# Shaping a minibinder against a peptidase inhibitor family I36 protein

The target is a peptidase inhibitor family I36 protein from Pseudonocardiaceae.

Target sequence: MRKNVMRALTAAGTAIAAIGLSMTPADAATGWDRCPNTYFCLFSGANGQGTIAYFHVGSPNLAGQGIDNAATSFWNRTVDNAFSLCDGYNGLEPHLTSVFFGAKGNLDPSVDNRASSVVQGPFNCHY

Starting binder: QKEAKRNLKEAWKKYLAIPPEKRRRARRAVRAVQEEFLGTGDEAGKAKKLKEVVEEELAKVKAGEEDDDDEDQ

A model of the two together, with the target as the first chain:
Amino acid sequence: MRKNVMRALTAAGTAIAAIGLSMTPADAATGWDRCPNTYFCLFSGANGQGTIAYFHVGSPNLAGQGIDNAATSFWNRTVDNAFSLCDGYNGLEPHLTSVFFGAKGNLDPSVDNRASSVVQGPFNCHY
Amino acid sequence: QKEAKRNLKEAWKKYLAIPPEKRRRARRAVRAVQEEFLGTGDEAGKAKKLKEVVEEELAKVKAGEEDDDDEDQ
Repeated sequence: MRKNVMRALTAAGTAIAAIGLSMTPADAATGWDRCPNTYFCLFSGANGQGTIAYFHVGSPNLAGQGIDNAATSFWNRTVDNAFSLCDGYNGLEPHLTSVFFGAKGNLDPSVDNRASSVVQGPFNCHY
Repeated sequence: QKEAKRNLKEAWKKYLAIPPEKRRRARRAVRAVQEEFLGTGDEAGKAKKLKEVVEEELAKVKAGEEDDDDEDQ
């Protein structure tokens, strides 16, 4: 009896499946709270909406997270990190913006939907 | 936004110069600035304020001030 309930609730989310299970993707797609504590998060929609990608240190290719040229909002939940959003892959210039710990919001229209990589540090995109 | 980028880079350099165990006040100051400017669209002002508060906190650490607002955490 109890085992069947656990199996039904564990598809991508266990007892919290009502909030994070693959069976409830709409709620997961609509919230900032999908960003895990201590992570830097990017979202493909405004205000924490859309596809989420999250990192401890960055990503050389945001296509690997399904968010290349699509990042629109961010939340940096790290304690002491800042990140560079870079237009090129592998941290390649131009530098789009820097996001310090605690920062949460929407990317400026001039850099929206452009990021292809994320590098740790507020100014570490390279030539 | 060249000036804003310079201010962010300077703020970060100075923030990292604070020993990690002495950053509690500086972290609170940085977070307060980001909350103050949330939704304002004033990125240049935010960057300038971040630099200012981090410079102030670094100077306090160098002067030997305690990281003394623990109960405010």

All structures and binding outcomes here are computed, and none has been measured.

## The aromatic patch and Asp80

The first design is K5R/L8K/Y15K/Q34I. In the starting binder, Lys5 rests against the target's His95 and Phe123, Leu8 meets its Phe100, Tyr15 hydrogen-bonds to its Asp80, and Gln34 to its backbone at Phe101 and Ala103. Predicted binding is greatly reduced, and no reliable complex emerges. A charge beside Phe100 and the loss of hydrogen-bonding groups could both contribute.

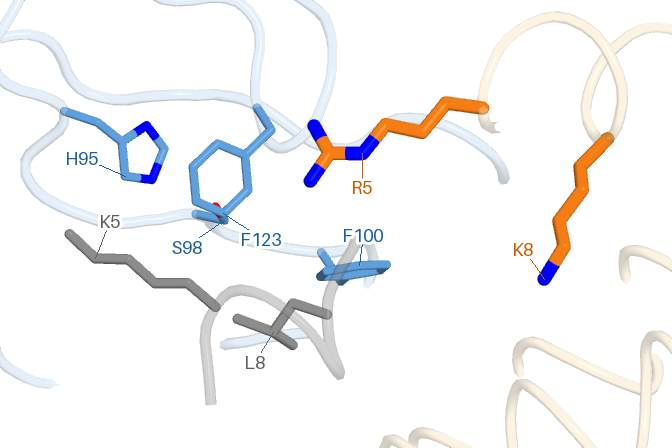
K5R and L8K, overlaid on the starting pose near target His95, Phe100 and Phe123, with old side chains gray, new ones orange and target residues blue. The close-ups each come from a single predicted structure, whose polar contacts are dashed; the text counts only contacts that most of the models share.

W12L/Y15R replaces two aromatics on the binder's first helix. Trp12 lies against target Asn81, Ala82, Phe100, Phe101 and Pro122, and Tyr15 against Asp80 and Phe101. The modelled interaction gets much weaker, leaving the binder's placement uncertain. Leucine and arginine probably cannot cover this surface as the broad rings do.

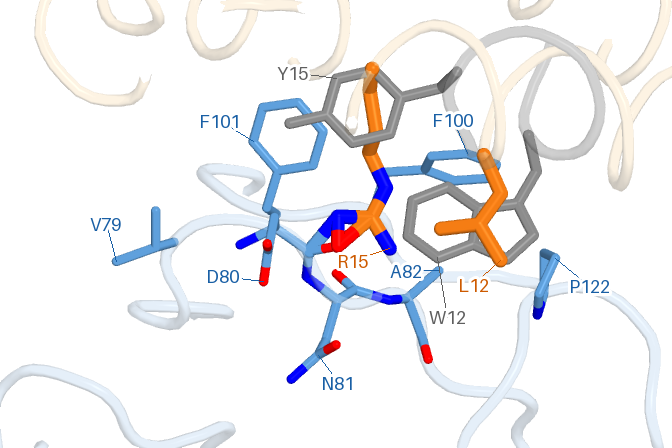
W12L and Y15R beside target Asp80, Phe100, Phe101 and Pro122.

In K5I/R27Q/R31W/Q34V, the Lys5 packing and Gln34 backbone bonds are altered along with two binder arginines: Arg27, salt-bridged to target Asp80, and Arg31, which grazes target Gly102. This is predicted to weaken binding severely. There is no dependable pose to inspect, but valine cannot make glutamine's side-chain hydrogen bonds, and tryptophan may crowd the site.

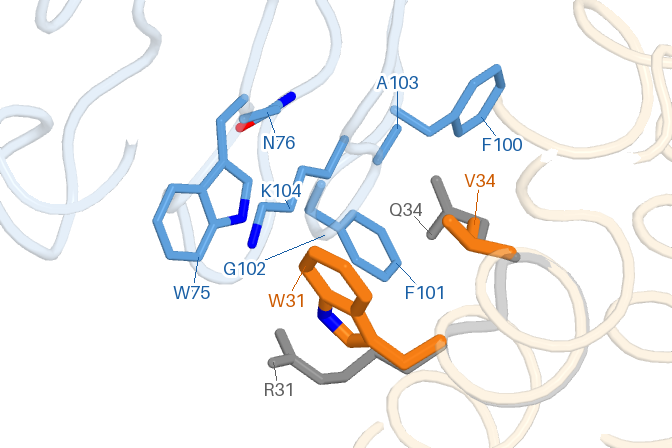
Q34V and R31W, overlaid near target Phe101, Gly102 and Ala103.

L8V/W12H/V30E/R31S changes the binder's Leu8, Trp12 and Val30, which together cover target Phe100 and Phe101, plus the peripheral Arg31. Predicted binding falls sharply, with no clear docking position. Smaller side chains and a new carboxylate are probably poor partners for two greasy rings.

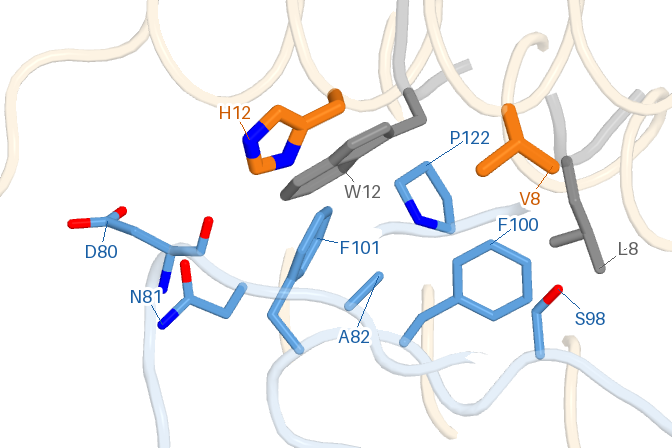
W12H and L8V beside target Phe100, Phe101 and Pro122.

L8M/W12D/R23H/Q34W revisits the binder's Leu8, Trp12 and Gln34 around those rings and replaces Arg23, which also pairs with target Asp80. The modelled interaction is far weaker and its geometry unresolved. Aspartate at 12 is a plausible culprit, trading a large nonpolar face for a charge near Asp80, though nothing isolates it.

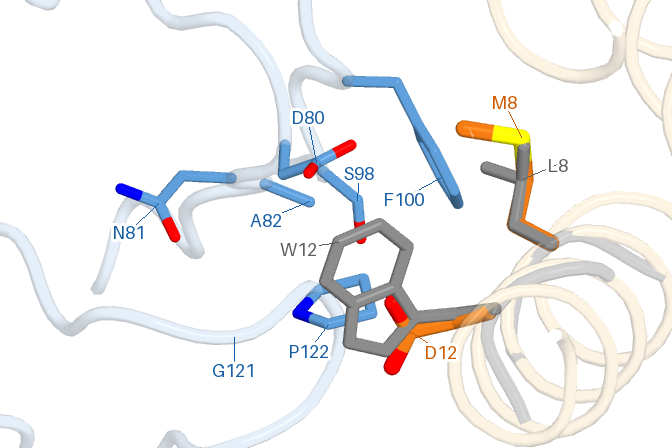
W12D and L8M, overlaid near target Asp80, Phe100 and Pro122.

R23I/R27D exchanges both binder arginines that form salt bridges with target Asp80. Predicted binding is greatly reduced, and the binder finds no settled position. The likely reason is electrostatic, since Asp80 loses its positive partners and gains an acidic neighbour.

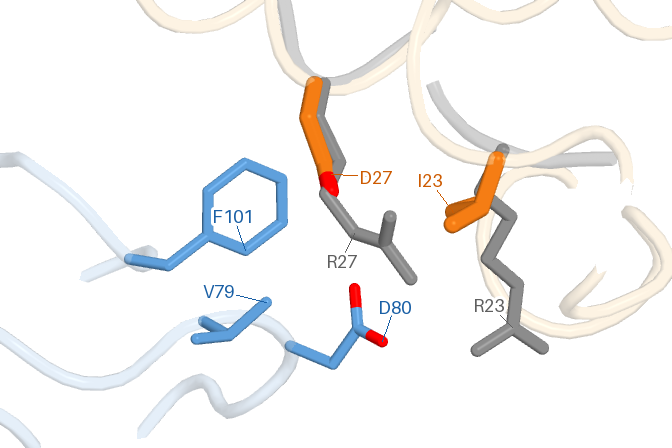
R27D and R23I, overlaid near target Val79, Asp80 and Phe101.

Y15K/R27A changes another pair around target Asp80, the binder's hydrogen-bonding Tyr15 and salt-bridging Arg27. It is predicted to weaken binding greatly, and no contacts can be trusted. With Arg23 retained and a lysine added, positive charge alone seems insufficient here.

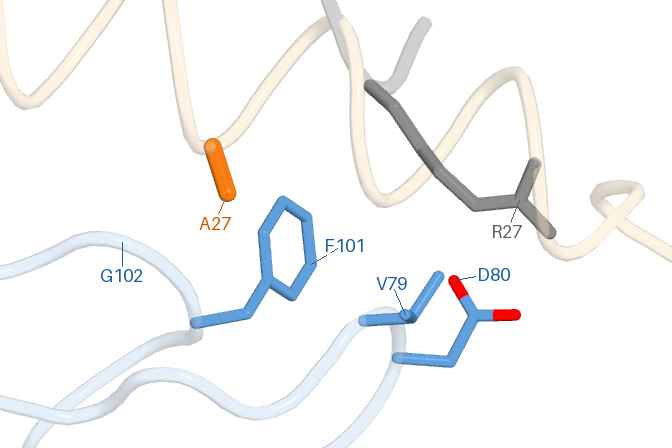
R27A, overlaid near target Val79, Asp80 and Phe101.

In K5L/L8V/R23S/Q34L, the original binder residues touch target Phe123, Phe100, Asp80 and Ala103, respectively. The modelled interaction gets much weaker, without a well-defined complex. Serine cannot form a salt bridge, nor can a leucine side chain hydrogen-bond, so lost polar contacts may be responsible.

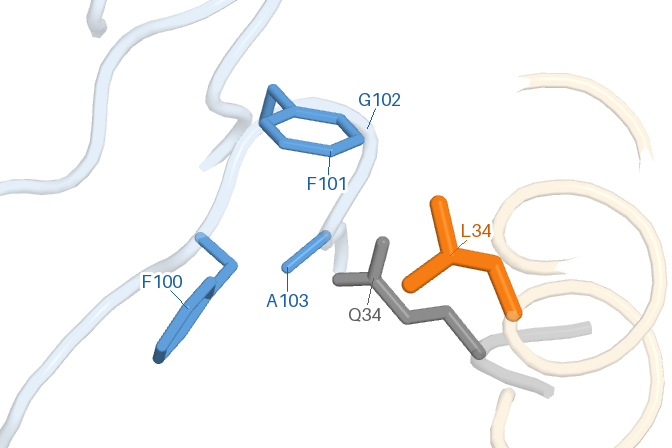
Q34L, overlaid near target Phe100, Phe101 and Ala103.

R27L/L38V replaces the binder's Arg27, which lies along target Val79 while pairing with Asp80, and Leu38, a loop residue brushing target Lys104. Predicted binding drops steeply, and the arrangement becomes uncertain. Since Leu38 makes so little contact, losing the polar group at 27 is the likelier cause.

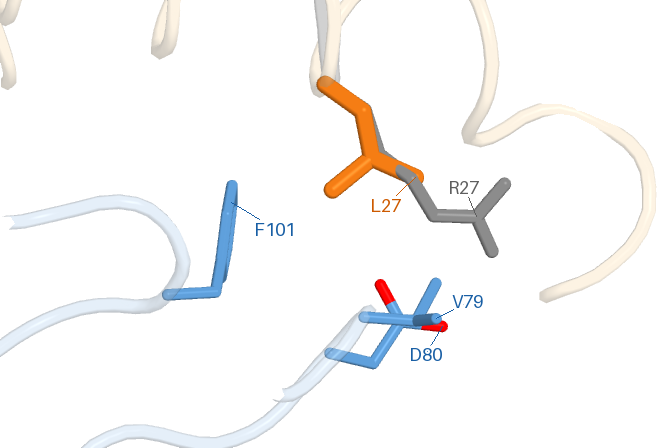
R27L, overlaid near target Val79, Asp80 and Phe101.

K5G/R23K/R27Q/L50I, still made from the starting binder, changes Lys5 against target His95 and Phe123, both arginines at Asp80, and Leu50, a third-helix residue with no persistent target contact. Predicted binding is improved, and this becomes the running best. Lys23 keeps the salt bridge, while Gln27 hydrogen-bonds to the target's Val79 backbone and lies against its Phe101. Ile50 reaches target Phe100, and Gly5 only skims Phe123. No single mutation can take the credit, but arginine at 27 is evidently dispensable in this setting. The earlier loss involving R27Q may therefore reflect its companion mutations.

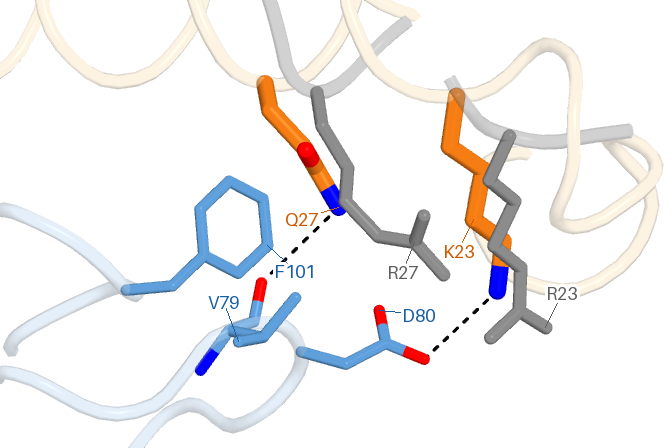
R27Q and R23K beside target Val79, Asp80 and Phe101.

## The Thr97 strand and the neighbouring rings

G5E/L8A/Y15H/K46Q builds on the new running best. There the binder's Gly5 sits near target Phe123, Leu8 touches Phe100, Pro122 and Phe123, Tyr15 bonds to Asp80, and Lys46 bonds to Thr97 and the Ser98 backbone. The modelled interaction gets weaker. Glu5 meets Phe123 and Ala8 keeps leucine's partners, but His15 bonds to the target's Val79 backbone instead of Asp80, and Gln46 loses steady contact. Those forfeited hydrogen bonds are the likeliest cost.

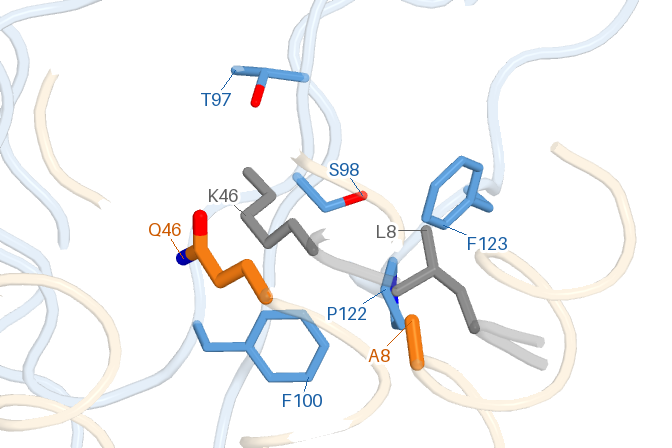
L8A and K46Q beside target Thr97, Ser98, Phe100 and Phe123.

Y15N/Q27I/G41H/E43V changes binder residues that hydrogen-bond to the target: Tyr15 to Asp80, Gln27 to Val79, the Gly41 backbone to Asp108, and Glu43 to Thr97. Predicted binding is greatly reduced, with no credible pose. Isoleucine and valine cannot replace those side-chain bonds, and histidine may strain a loop suited to glycine.

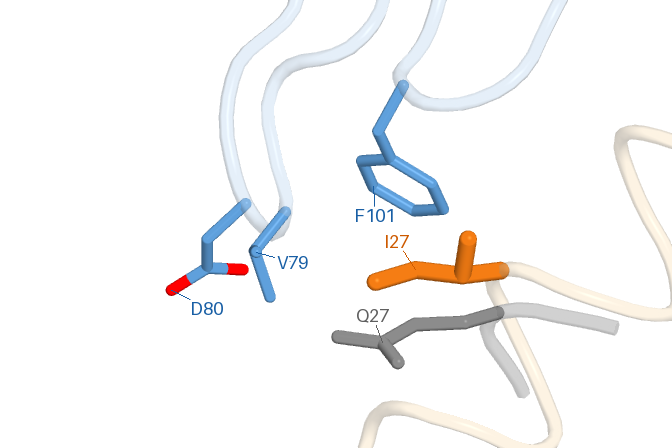
Q27I, overlaid near target Val79, Asp80 and Phe101.

L8I/Y15E alters the binder's Leu8, nestled among target Phe100, Pro122 and Phe123, and Tyr15, against Asp80 and Phe101. The pair is predicted to weaken binding severely, leaving the contacts undefined. Glutamate probably repels Asp80, while branched isoleucine may fit the helix less comfortably.

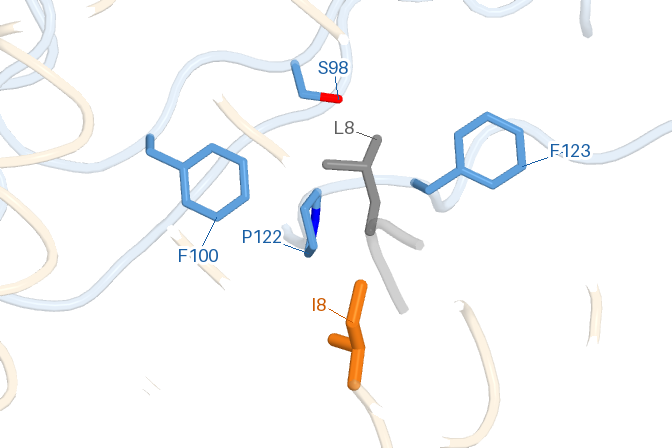
L8I, overlaid near target Phe100, Pro122 and Phe123.

L8A/I50L shortens that same Leu8 and returns the binder's Ile50, which touches target Phe100, to leucine. The modelled interaction gets stronger, and both mutations are carried forward. Ala8 retains only target Phe123, while Leu50 now spans Phe100, Pro122 and Phe123. The binder also gains hydrogen bonds from Lys9 to target Asn124 and from Gln27 to Asp80. Leu50 made no steady contact in the starting binder, so a smaller residue at 8 may help make room for it.

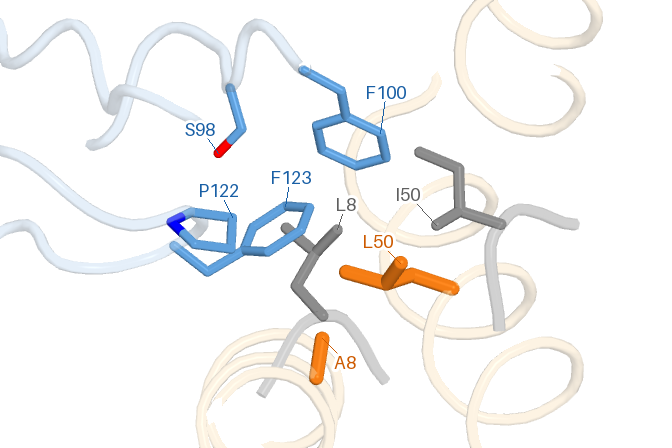
L8A and I50L beside target Phe100, Pro122 and Phe123.

## Around His95, Phe123 and Asn124

K9V/R31K/G39D/E43R replaces the binder's Lys9, bonded to target Asn124, and Glu43, bonded to target His95, Thr97 and the Ser98 backbone. Its Arg31 and Gly39 make only glancing contacts. Predicted binding is much reduced, and no trustworthy complex forms. Arginine cannot accept hydrogen bonds as glutamate does, and valine has no polar tip, so both attachments probably suffer.

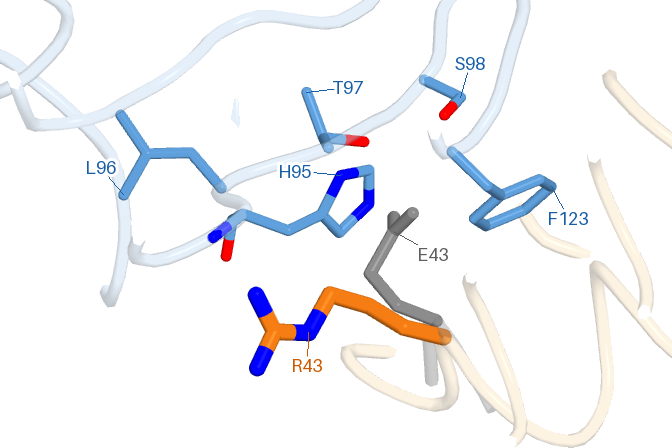
E43R, overlaid near target His95, Thr97 and Ser98.

V30I/A47I enlarges the binder's Val30, against target Phe100 and Phe101, and Ala47, against target Phe123. The modelled interaction gets far weaker. Ile30 keeps the same partners, while Ile47 shifts to target Thr97 and Ser98. Some contacts appear elsewhere, but the binder loses Lys9's bond to Asn124 and Tyr15's packing against Asp80 and Phe101. Extra bulk may tilt the helices, though the contacts do not fully explain so large a loss.

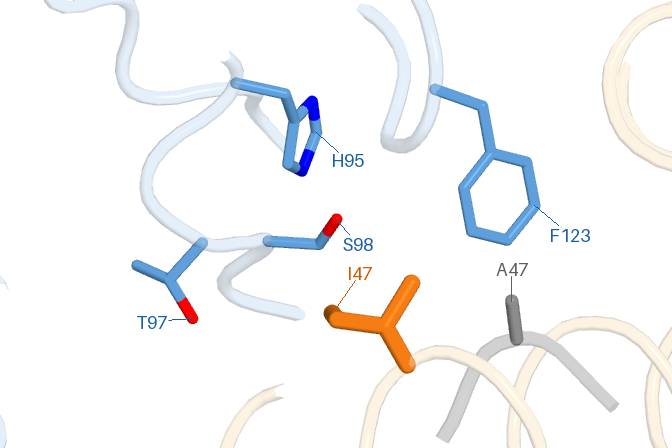
A47I beside target His95, Thr97, Ser98 and Phe123.

A8S/K9D changes the binder's Ala8, which touches target Phe123, and Lys9, the partner of target Asn124. It is predicted to weaken binding. Ser8 scarcely reaches Phe123, Asp9 has no lasting contact, and the binder's Glu43 and Lys46 lose bonds to target Ser98 and Thr97, respectively. Loosening the first helix may thus disturb the third.

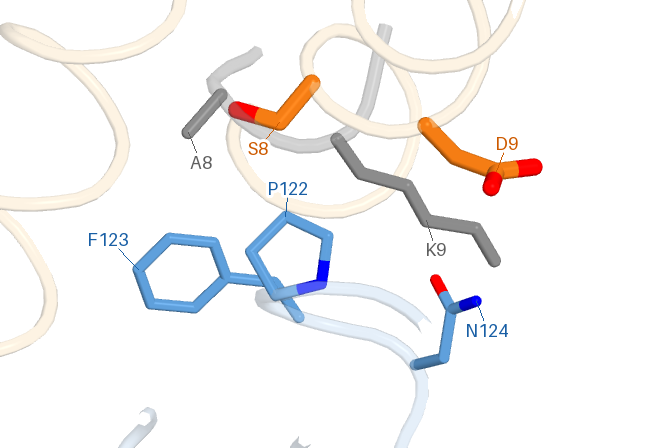
K9D and A8S beside target Pro122, Phe123 and Asn124.

## The interface as a whole

The best design overall comes from the L8A/I50L step and differs from the start by K5G/L8A/R23K/R27Q. Its predicted binding is greatly improved over the start, and its interface is modelled with confidence.

Final binder: QKEAGRNAKEAWKKYLAIPPEKKRRAQRAVRAVQEEFLGTGDEAGKAKKLKEVVEEELAKVKAGEEDDDDEDQ

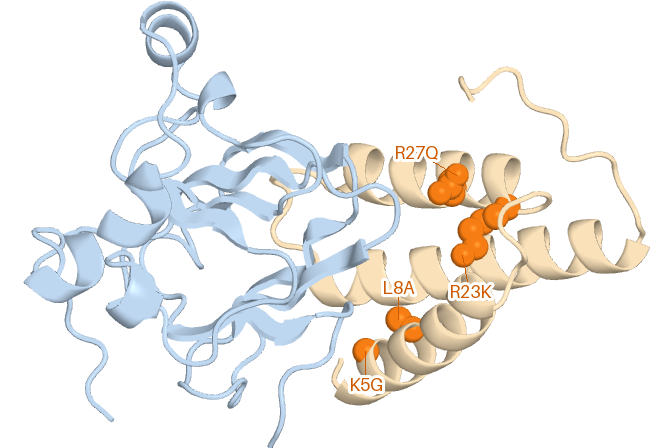
The final complex, with the target pale blue, the binder pale orange and side chains that differ from the start as orange spheres.

The predictions favor a closely fitted nonpolar cover for the target's Phe100, Phe101, Pro122 and Phe123. The binder supplies it with aromatic Trp12 and Tyr15, aliphatic Val30, Val33 and Leu50, and small alanines at 8 and 47.

Around that core, they favor polar partners: the binder's Tyr15, Lys23 and Gln27 for target Asp80, Gln34 for the target backbone at Phe100, Glu43 and Lys46 for the Thr97 strand, and Lys9 for Asn124.

They disfavor acidic residues facing Asp80, smaller replacements for the aromatics, nonpolar substitutes for the hydrogen-bonding side chains, and added bulk at 30 and 47 together. Because every design combines mutations, each preference at a single position remains an inference.